# Shaping a helical minibinder against a bacterial SET domain

The target is a bacterial SET domain-containing protein, possibly just one domain of it, and the binder is a 65-residue miniprotein. Every structure and binding effect here is a computed estimate that only experiments could confirm.

Target sequence: MIDIASMVNTQHKFKIRRSAPGMGLGLFAVAPIRKGEFVIEYTGELISNEEADKRRHTKYLFEVDDHTTIDGAARSNAARYMNHFCKPNVEAEIEAGQINFYALRNIEAGEELGYDYGKEYIDEFIKPHGCKCPKHARKQA

Starting design: MLELISRIEKIFAIRVEELKSLIEKKKKKGGNIEELQEALNELRYERILFNRFARAVRKEAKAAQ

In silico complex, binder last:
């Protein structure tokens, strides 16, 4: 359901459900989100980059700056469910140590949210299995 | 170039916070905030575009060292 509070930078409501084949779970908008609007924060444990290096085998590390990383592995971090899109509809901004996602275009209710994970992550975790994002997954009749 | 990029990034951050503050003020007075919200959305989008450029410049500068 659309939450009027979404227009004042409060969290939107999202649905976690199965994404395209091979992508597992995804994060889906419940209501429309306007271009430029705040979407969701990527939350988690704030750790040093040295500690993050010890955790490099995990999927949910998001670098904040030259010194710190957020480990978003907790399920309370709904943003962790966003899949990689080669043509994303949201993008992260670092604001006062927080990772905030904003809409790159108007997003319809029910649409899956995705962002560009970055080359290093893609090379390690995605390319060995082929990218299955909406752009690279051919439409099936 | 890096110092200028950093200054522009700070200007964006300041302008975003100013718009958010104006929206809150107008909302408390029962005013219509749609125009300000649209301006905030536009500013956030433009900040994204600038930050893509800033990251590319920083990446190139770091590779040159």
């Amino acid at each position: 359901m659309i939450d009027i509070a979404s227009m004042v930078n409060t969290q939107h409501k999202f649905k976690i459900r199965r994404s395209a084949p091979g992508m597992g779970l995804g994060l889906f908008a419940v209501a429309p989100i306007r271009k430029g609007e705040f979407v969701i924060e990527y939350t988690g444990e704030l750790i040093s980059n040295e500690e993050a290096d010890k955790r490099r085998h995990t999927k949910y590390l998001f670098e904040v700056d030259d010194h710190t990383t957020i480990d978003g592995a907790a399920r309370s971090n709904a943003a962790r469910y966003m899949n990689h899109f080669c043509k994303p509809n949201v993008e992260a901004e670092i604001e006062a140590g927080q990772i905030n996602f904003y809409a790159l275009r108007n997003i319809e209710a029910g649409e899956e949210l995705g962002y560009d994970y970055g080359k290093e992550y893609i090379d390690e975790f995605i390319k060995p299995h082929g990218c299955k994002c909406p752009k690279h997954a051919r439409k099936q009749a | 170039m890096l110092e200028l990029i950093s200054r522009i990034e700070k200007i964006f951050a300041i302008r975003v916070e100013e718009l958010k503050s104006l929206i809150e003020k107008k909302k408390k007075k029962g005013g219509n905030i749609e125009e300000l919200q649209e301006a905030l959305n536009e500013l956030r989008y433009e900040r994204i575009l600038f930050n893509r450029f800033a990251r590319a410049v920083r990446k190139e500068a770091k590779a040159a060292q």

The starting design meets the target through helix 2. Binder R47 forms a salt bridge with target E95, N51 hydrogen-bonds to target E93, and R52 and R55 both pair with target E91. Binder I48 lies among target E91, E93, Y102 and L104, while R44 reaches target N9 and Y102. Along a neighbouring target loop, binder E34 pairs with R34, N41 rests against G36 and E37, and Y45 covers K35 as well as L104.

Each candidate is made from, and compared with, the working design, meaning the best one so far.

## The face of helix 2 and the end of helix 1

Problem: Binder R47, in helix 2, pairs with target E95. If we make R47F, do we lose predicted affinity?

Solution: Yes, predicted affinity falls sharply, and the binder cannot be placed with confidence. Phenylalanine has no charge to offer a glutamate, so the lost salt bridge is the likely cause. R47 stays.

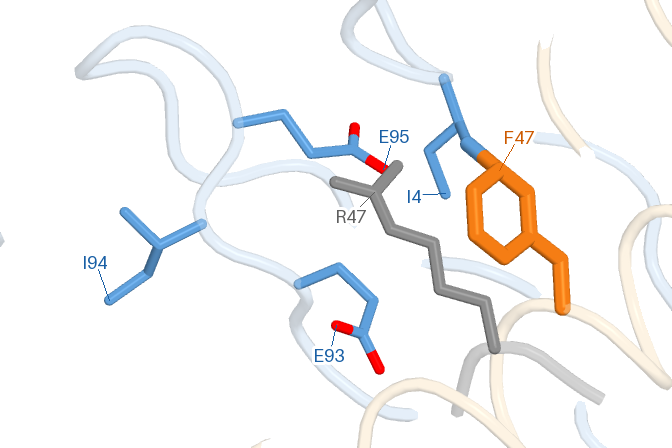
R47F near target E93 and E95, with the old side chain gray, the new one orange and target residues blue, as in all close-ups. Dashes in these pictures mark polar contacts in a single prediction; the description keeps to bonds found in a majority of the models.

Problem: Binder K27, in helix 1, has no lasting contact with the target. Indicate whether K27W raises, lowers, or preserves predicted binding.

Solution: It lowers predicted binding and leaves the pose uncertain. The contacts do not explain this, though a bulky ring may fit poorly at the interface's edge. K27 stays.

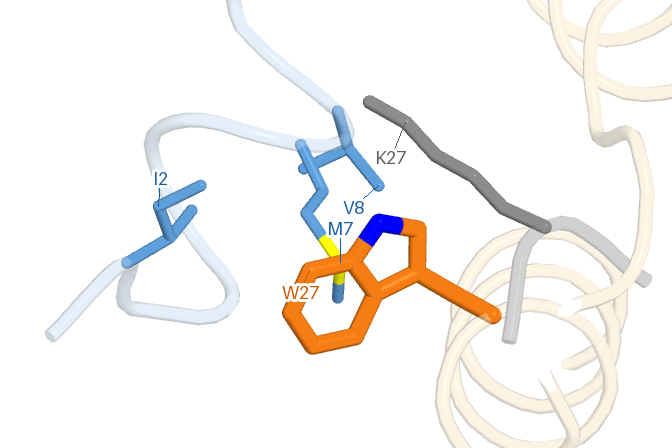
K27W beside target I2, M7 and V8.

Problem: Binder N41, in helix 2, rests against target G36 and E37. Could you help me understand the modelled effect of N41E on target recognition?

Solution: Predicted recognition suffers, and no reliable pose emerges. Glutamate is longer and brings negative charge near target E37, either of which could disturb a close fit. We discard it.

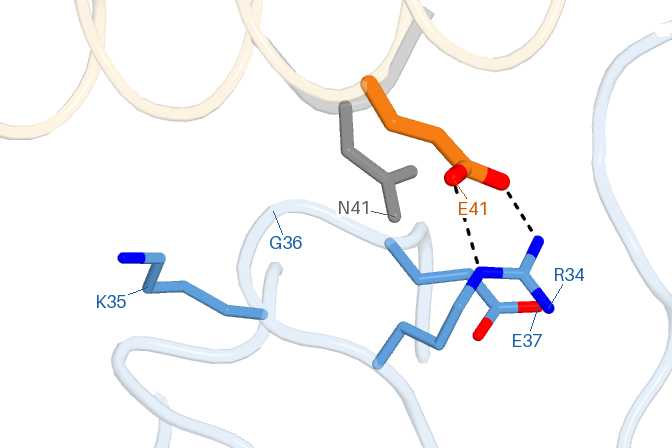
N41E beside target R34, K35, G36 and E37.

Problem: Binder N51, in helix 2, touches and hydrogen-bonds to target E93. Estimate whether N51D improves, impairs, or maintains binding.

Solution: It is predicted to impair binding severely, with no trustworthy pose. Aspartate keeps the shape but probably replaces a hydrogen-bond donor with a charge that repels E93. N51 stays.

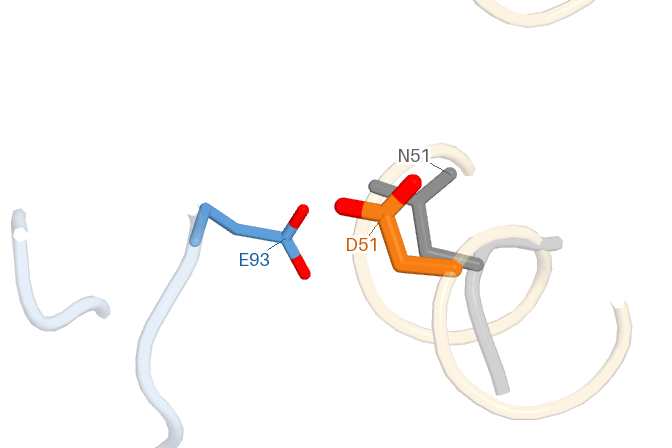
N51D, laid onto the earlier design's pose, with target E93.

Problem: We return to binder N41, against target G36 and E37. What's the verdict on N41D?

Solution: Unfavourable, with weaker predicted binding and a doubtful pose. Aspartate matches asparagine in size, so the neutral amide itself seems to matter. N41 stays.

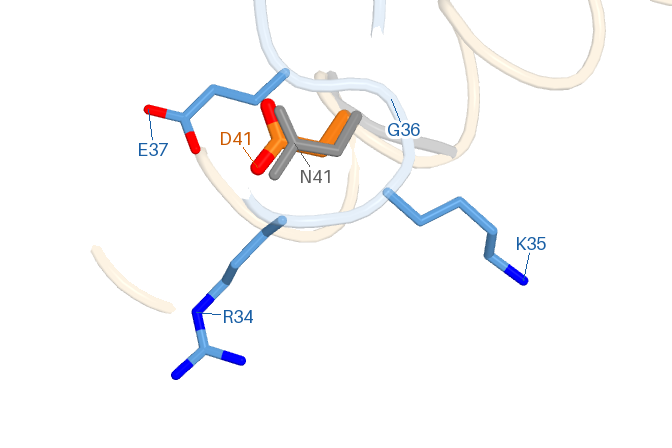
N41D alongside target R34 through E37.

## Helix 1 and the target's N-terminal region

Problem: Binder K28, late in helix 1, makes no steady target contact. Does K28E reduce predicted affinity?

Solution: No, it raises predicted affinity, and K28E joins the working design. E28 makes no steady contact either, so the interface offers no explanation. Easing repulsion within this lysine-rich stretch of the binder is one possibility.

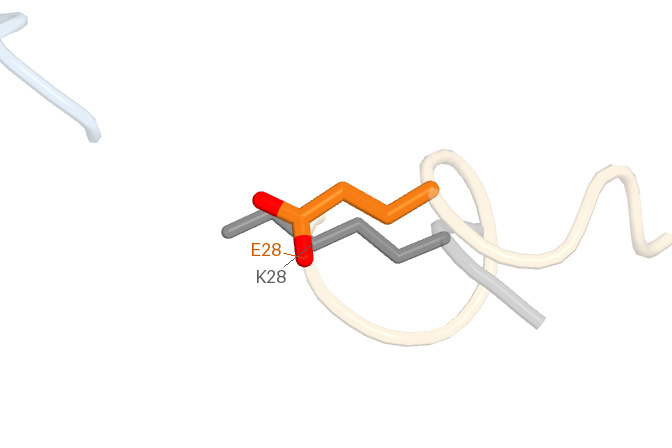
K28E, with no target residue close enough to draw.

Problem: In the working design, binder K20 of helix 1 leans on target V8. If we make K20M, do we lose predicted affinity?

Solution: No, the prediction is a gain, and we keep K20M. Methionine now touches target I4 and A5 as well as V8. A flexible, uncharged chain probably suits this nonpolar helical patch better than lysine does.

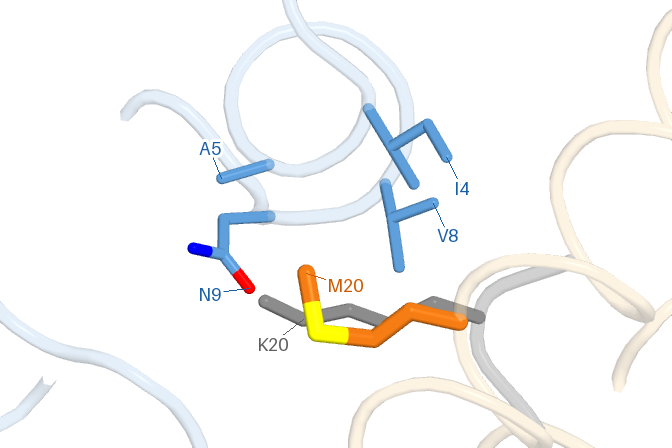
K20M with target I4, A5, V8 and N9.

## The middle of helix 2

Problem: Binder I48 now sits against target E91, E93 and L104. Indicate whether I48M raises, lowers, or preserves predicted binding.

Solution: It lowers predicted binding greatly, so I48 stays. Methionine keeps E93 and L104 and reaches Y102, but loses E91. The site seems to need isoleucine's particular shape, beyond mere hydrophobicity.

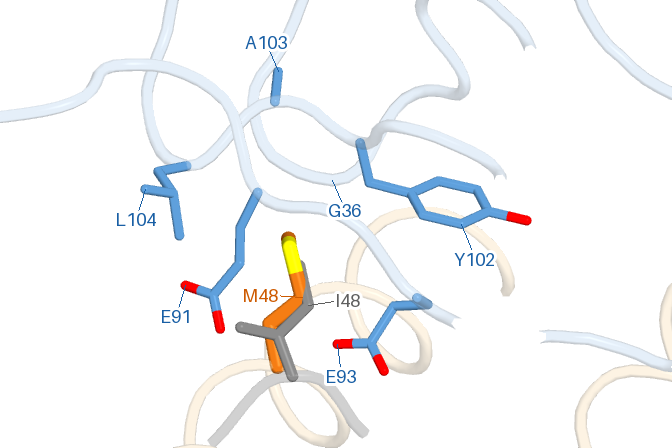
I48M among target residues including E91, E93, Y102 and L104.

Problem: Binder N41 adjoins target G36 and E37, and binder R47 lies against and pairs with target E95. I wonder how N41T/R47K affects modelled recognition.

Solution: Predicted recognition suffers badly, the pose is unresolved, and both mutations are dropped. Threonine lacks the amide, while lysine keeps the charge but loses arginine's broad hydrogen-bonding head. Either could be responsible.

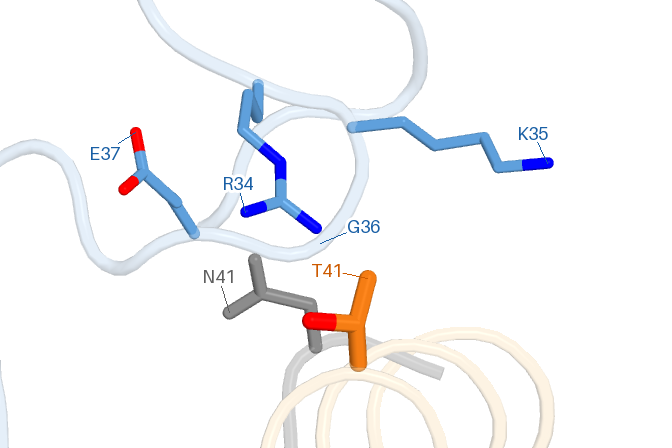
The N41T mutation of this pair, near target K35, G36 and E37.

Problem: Binder N41 still lies against target G36 and E37. Estimate whether N41Q improves, impairs, or maintains binding.

Solution: A large impairment is predicted, with no dependable pose, so N41 stays. Glutamine is neutral, which means charge cannot explain every loss here. Together with N41D and N41E, this suggests the loop needs both asparagine's short reach and its amide.

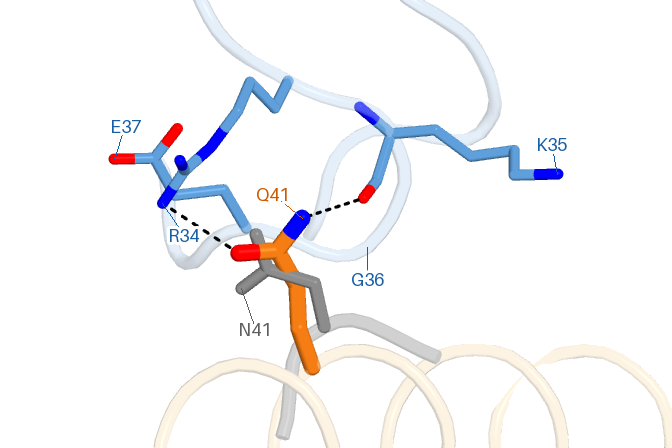
N41Q next to target R34, K35, G36 and E37.

Problem: Binder R52 forms a salt bridge with target E91. What's the verdict on R52V?

Solution: Strongly unfavourable, with much weaker predicted binding and an uncertain placement. Valine cannot make the salt bridge and also suits helices less well, and both may contribute. R52 stays.

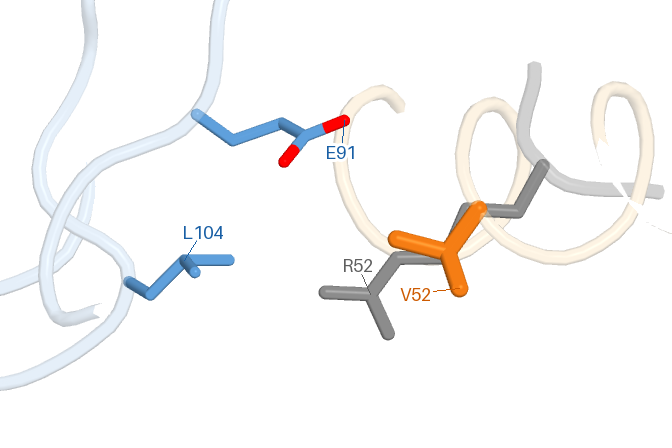
R52V with target E91 and L104.

## The margins of the interface

Problem: In helix 1, binder E24 touches target I4 and M7, while K25 has no regular target contact. Does E24A/K25E reduce predicted affinity?

Solution: No, predicted affinity rises, and both mutations are carried forward. A24 touches only M7, and E25 stays clear of the target. Removing a charge beside nonpolar residues may help, as may fewer clustered lysines, but neither mutation can be credited alone.

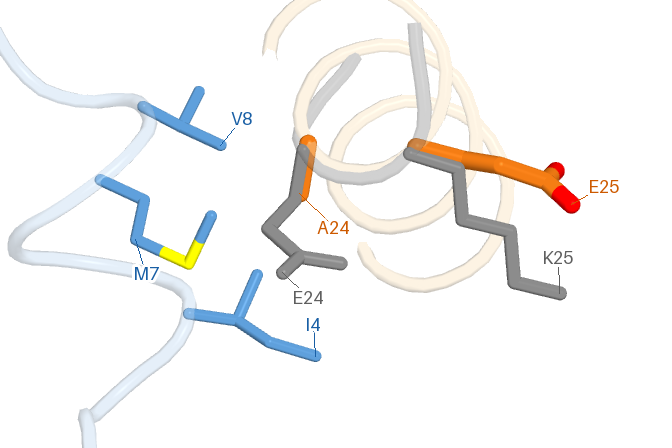
E24A/K25E with target I4, M7 and V8.

Problem: Binder A56, in helix 2, makes no steady target contact. If we make A56K, do we lose predicted affinity?

Solution: No, predicted affinity is about the same. The lysine finds no partner, so its charge apparently adds little here. The working design keeps A56.

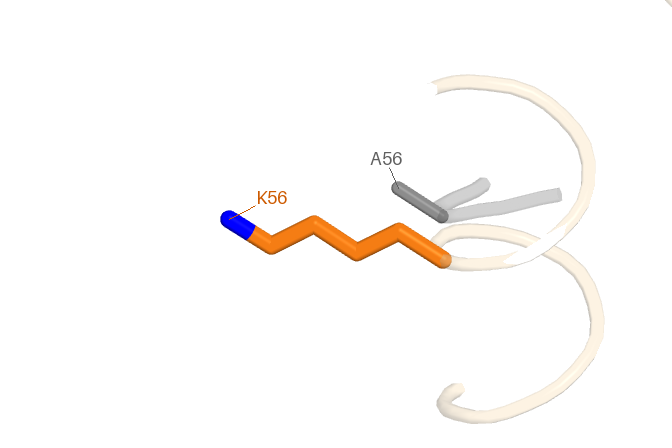
A56K, with no target residue near enough to show.

Problem: Binder L22, in helix 1, does not engage the target. Indicate whether L22I raises, lowers, or preserves predicted binding.

Solution: It roughly preserves predicted binding. I22 also stays off the target, and a similar hydrophobic side chain probably changes little. We retain L22.

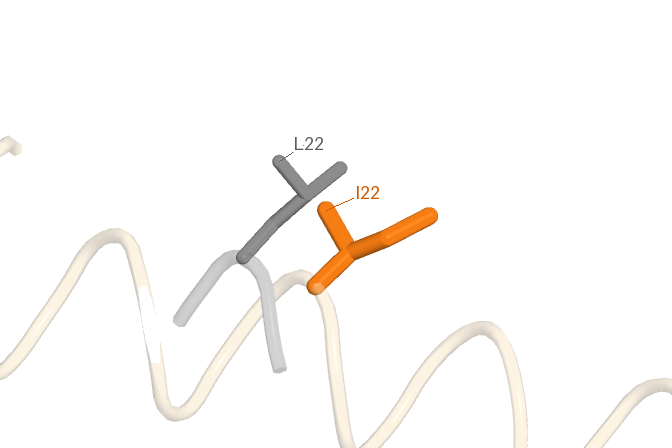
L22I, with no target residue within drawing range.

## The arginines of helix 2

Problem: Binder R44 hydrogen-bonds to target N9 and lies against target Y102. Can you help me understand what R44E does to modelled recognition?

Solution: Predicted recognition suffers heavily, and the binder has no settled position. Glutamate is shorter and oppositely charged, so it probably cannot reproduce arginine's contacts. We discard it.

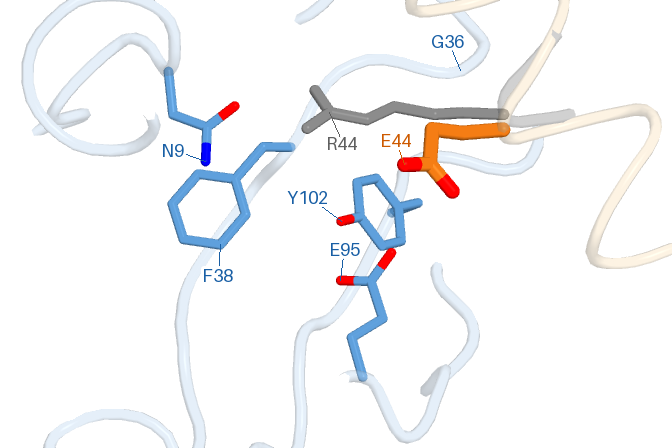
R44E, laid onto the earlier design's pose, near target N9, E95 and Y102.

Problem: Binder R44 still links target N9 and Y102. Estimate whether R44L improves, impairs, or maintains binding.

Solution: It too is predicted to impair binding severely, again without a reliable pose. Since a neutral replacement also loses, the position likely needs arginine's combination of length, hydrogen-bond donors and a flat surface for the tyrosine ring. R44 stays.

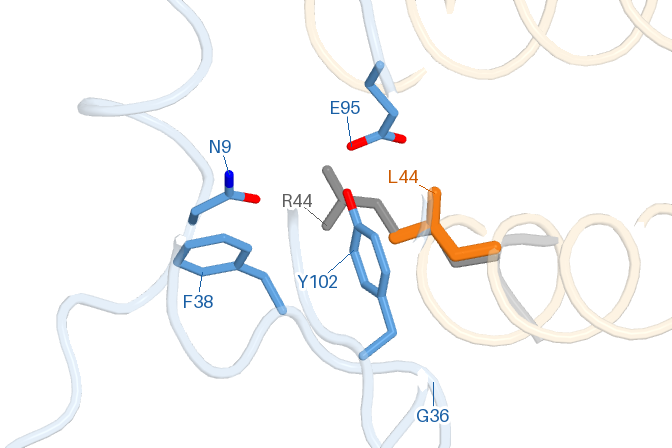
R44L, overlaid on the earlier design's pose, near target N9, F38 and Y102.

Problem: Binder R55 shares target E91 with R52, forming its own salt bridge. What's the verdict on R55Y?

Solution: Very unfavourable, with far weaker predicted binding. Tyrosine makes no lasting target contact, which suggests that R52 alone cannot make up for the missing bridge. R55 stays.

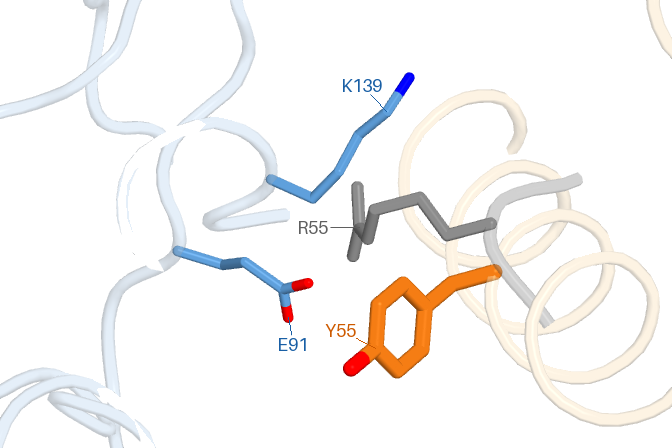
R55Y with target E91 and K139.

## Early helix 1 and the contact face of helix 2

Problem: Binder E9 and V16, both in helix 1, lack steady target contacts. Does E9Q/V16I reduce predicted affinity?

Solution: No, it raises predicted affinity, and both enter the working design. Neither new residue engages the target, so contacts do not account for the gain. An effect on the binder's own fold is possible, from either mutation or both.

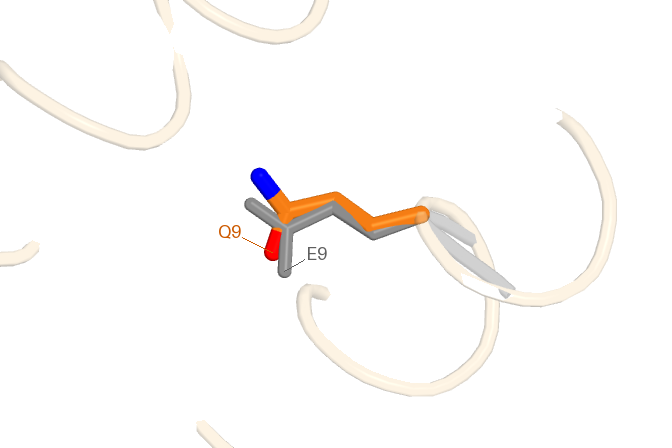
The E9Q mutation of this pair, with no target residue close enough to draw.

Problem: In helix 2, binder E38 only grazes target R34, while I48 nestles against target E91, E93 and L104. If we make E38Q/I48T, do we lose predicted affinity?

Solution: Yes, predicted affinity falls, and neither mutation is kept. Q38 loses the faint R34 contact. T48 still touches E91 and gains a hydrogen bond to E93, but leaves L104. Lost nonpolar packing would fit the shape sensitivity suggested by I48M, although E38Q may share the blame.

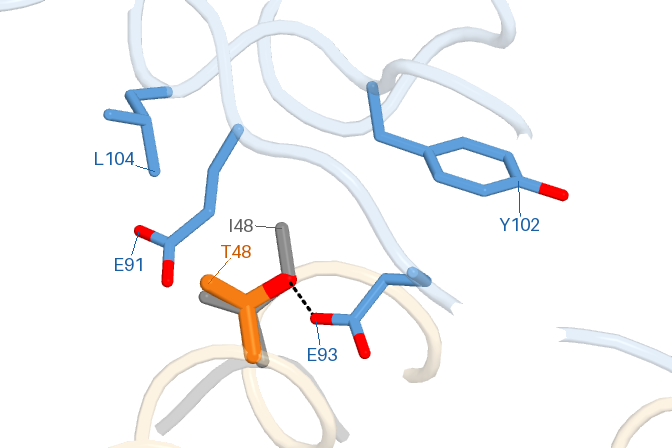
The I48T mutation of this pair, with target E91, E93, Y102 and L104.

## The whole interface

The best design carries E9Q/V16I/K20M/E24A/K25E/K28E, all in helix 1. It is predicted to bind far better than the start, with a confidently modelled interface.

Final design: MLELISRIQKIFAIRIEELMSLIAEKKEKGGNIEELQEALNELRYERILFNRFARAVRKEAKAAQ

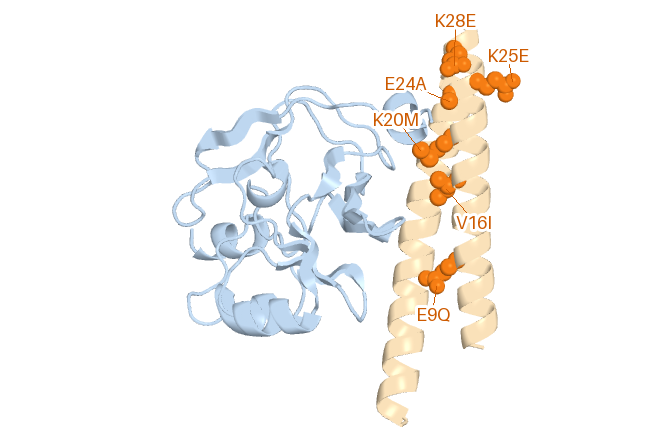
The final complex, with the target pale blue, the binder pale orange and side chains that differ from the start as orange spheres.

The predictions favour a helix 2 that complements the target's row of glutamates: arginines at binder 47 for target E95 and at 52 and 55 for target E91, with asparagine at 51 to donate a hydrogen bond to target E93. They also favour binder R44 for target N9 and Y102, a short neutral amide at 41 against target G36 and E37, and isoleucine at 48 against target L104. Binder E34 and Y45 keep their contacts throughout from start to final design, but no candidate tests them.

On helix 1, the predictions favour nonpolar side chains facing the target's N-terminal helix, most clearly methionine at binder 20 against target I4, A5 and V8. In the final model, binder I23 also touches V8, A24 and E28 touch M7, and K27 hydrogen-bonds to the M7 backbone. Fewer lysines near this helix's end appear helpful, for uncertain reasons.

The predictions disfavour replacing the interface arginines, placing acids at binder 41, 44 or 51, lengthening the side chain at 41, reshaping the one at 48, and putting tryptophan at 27.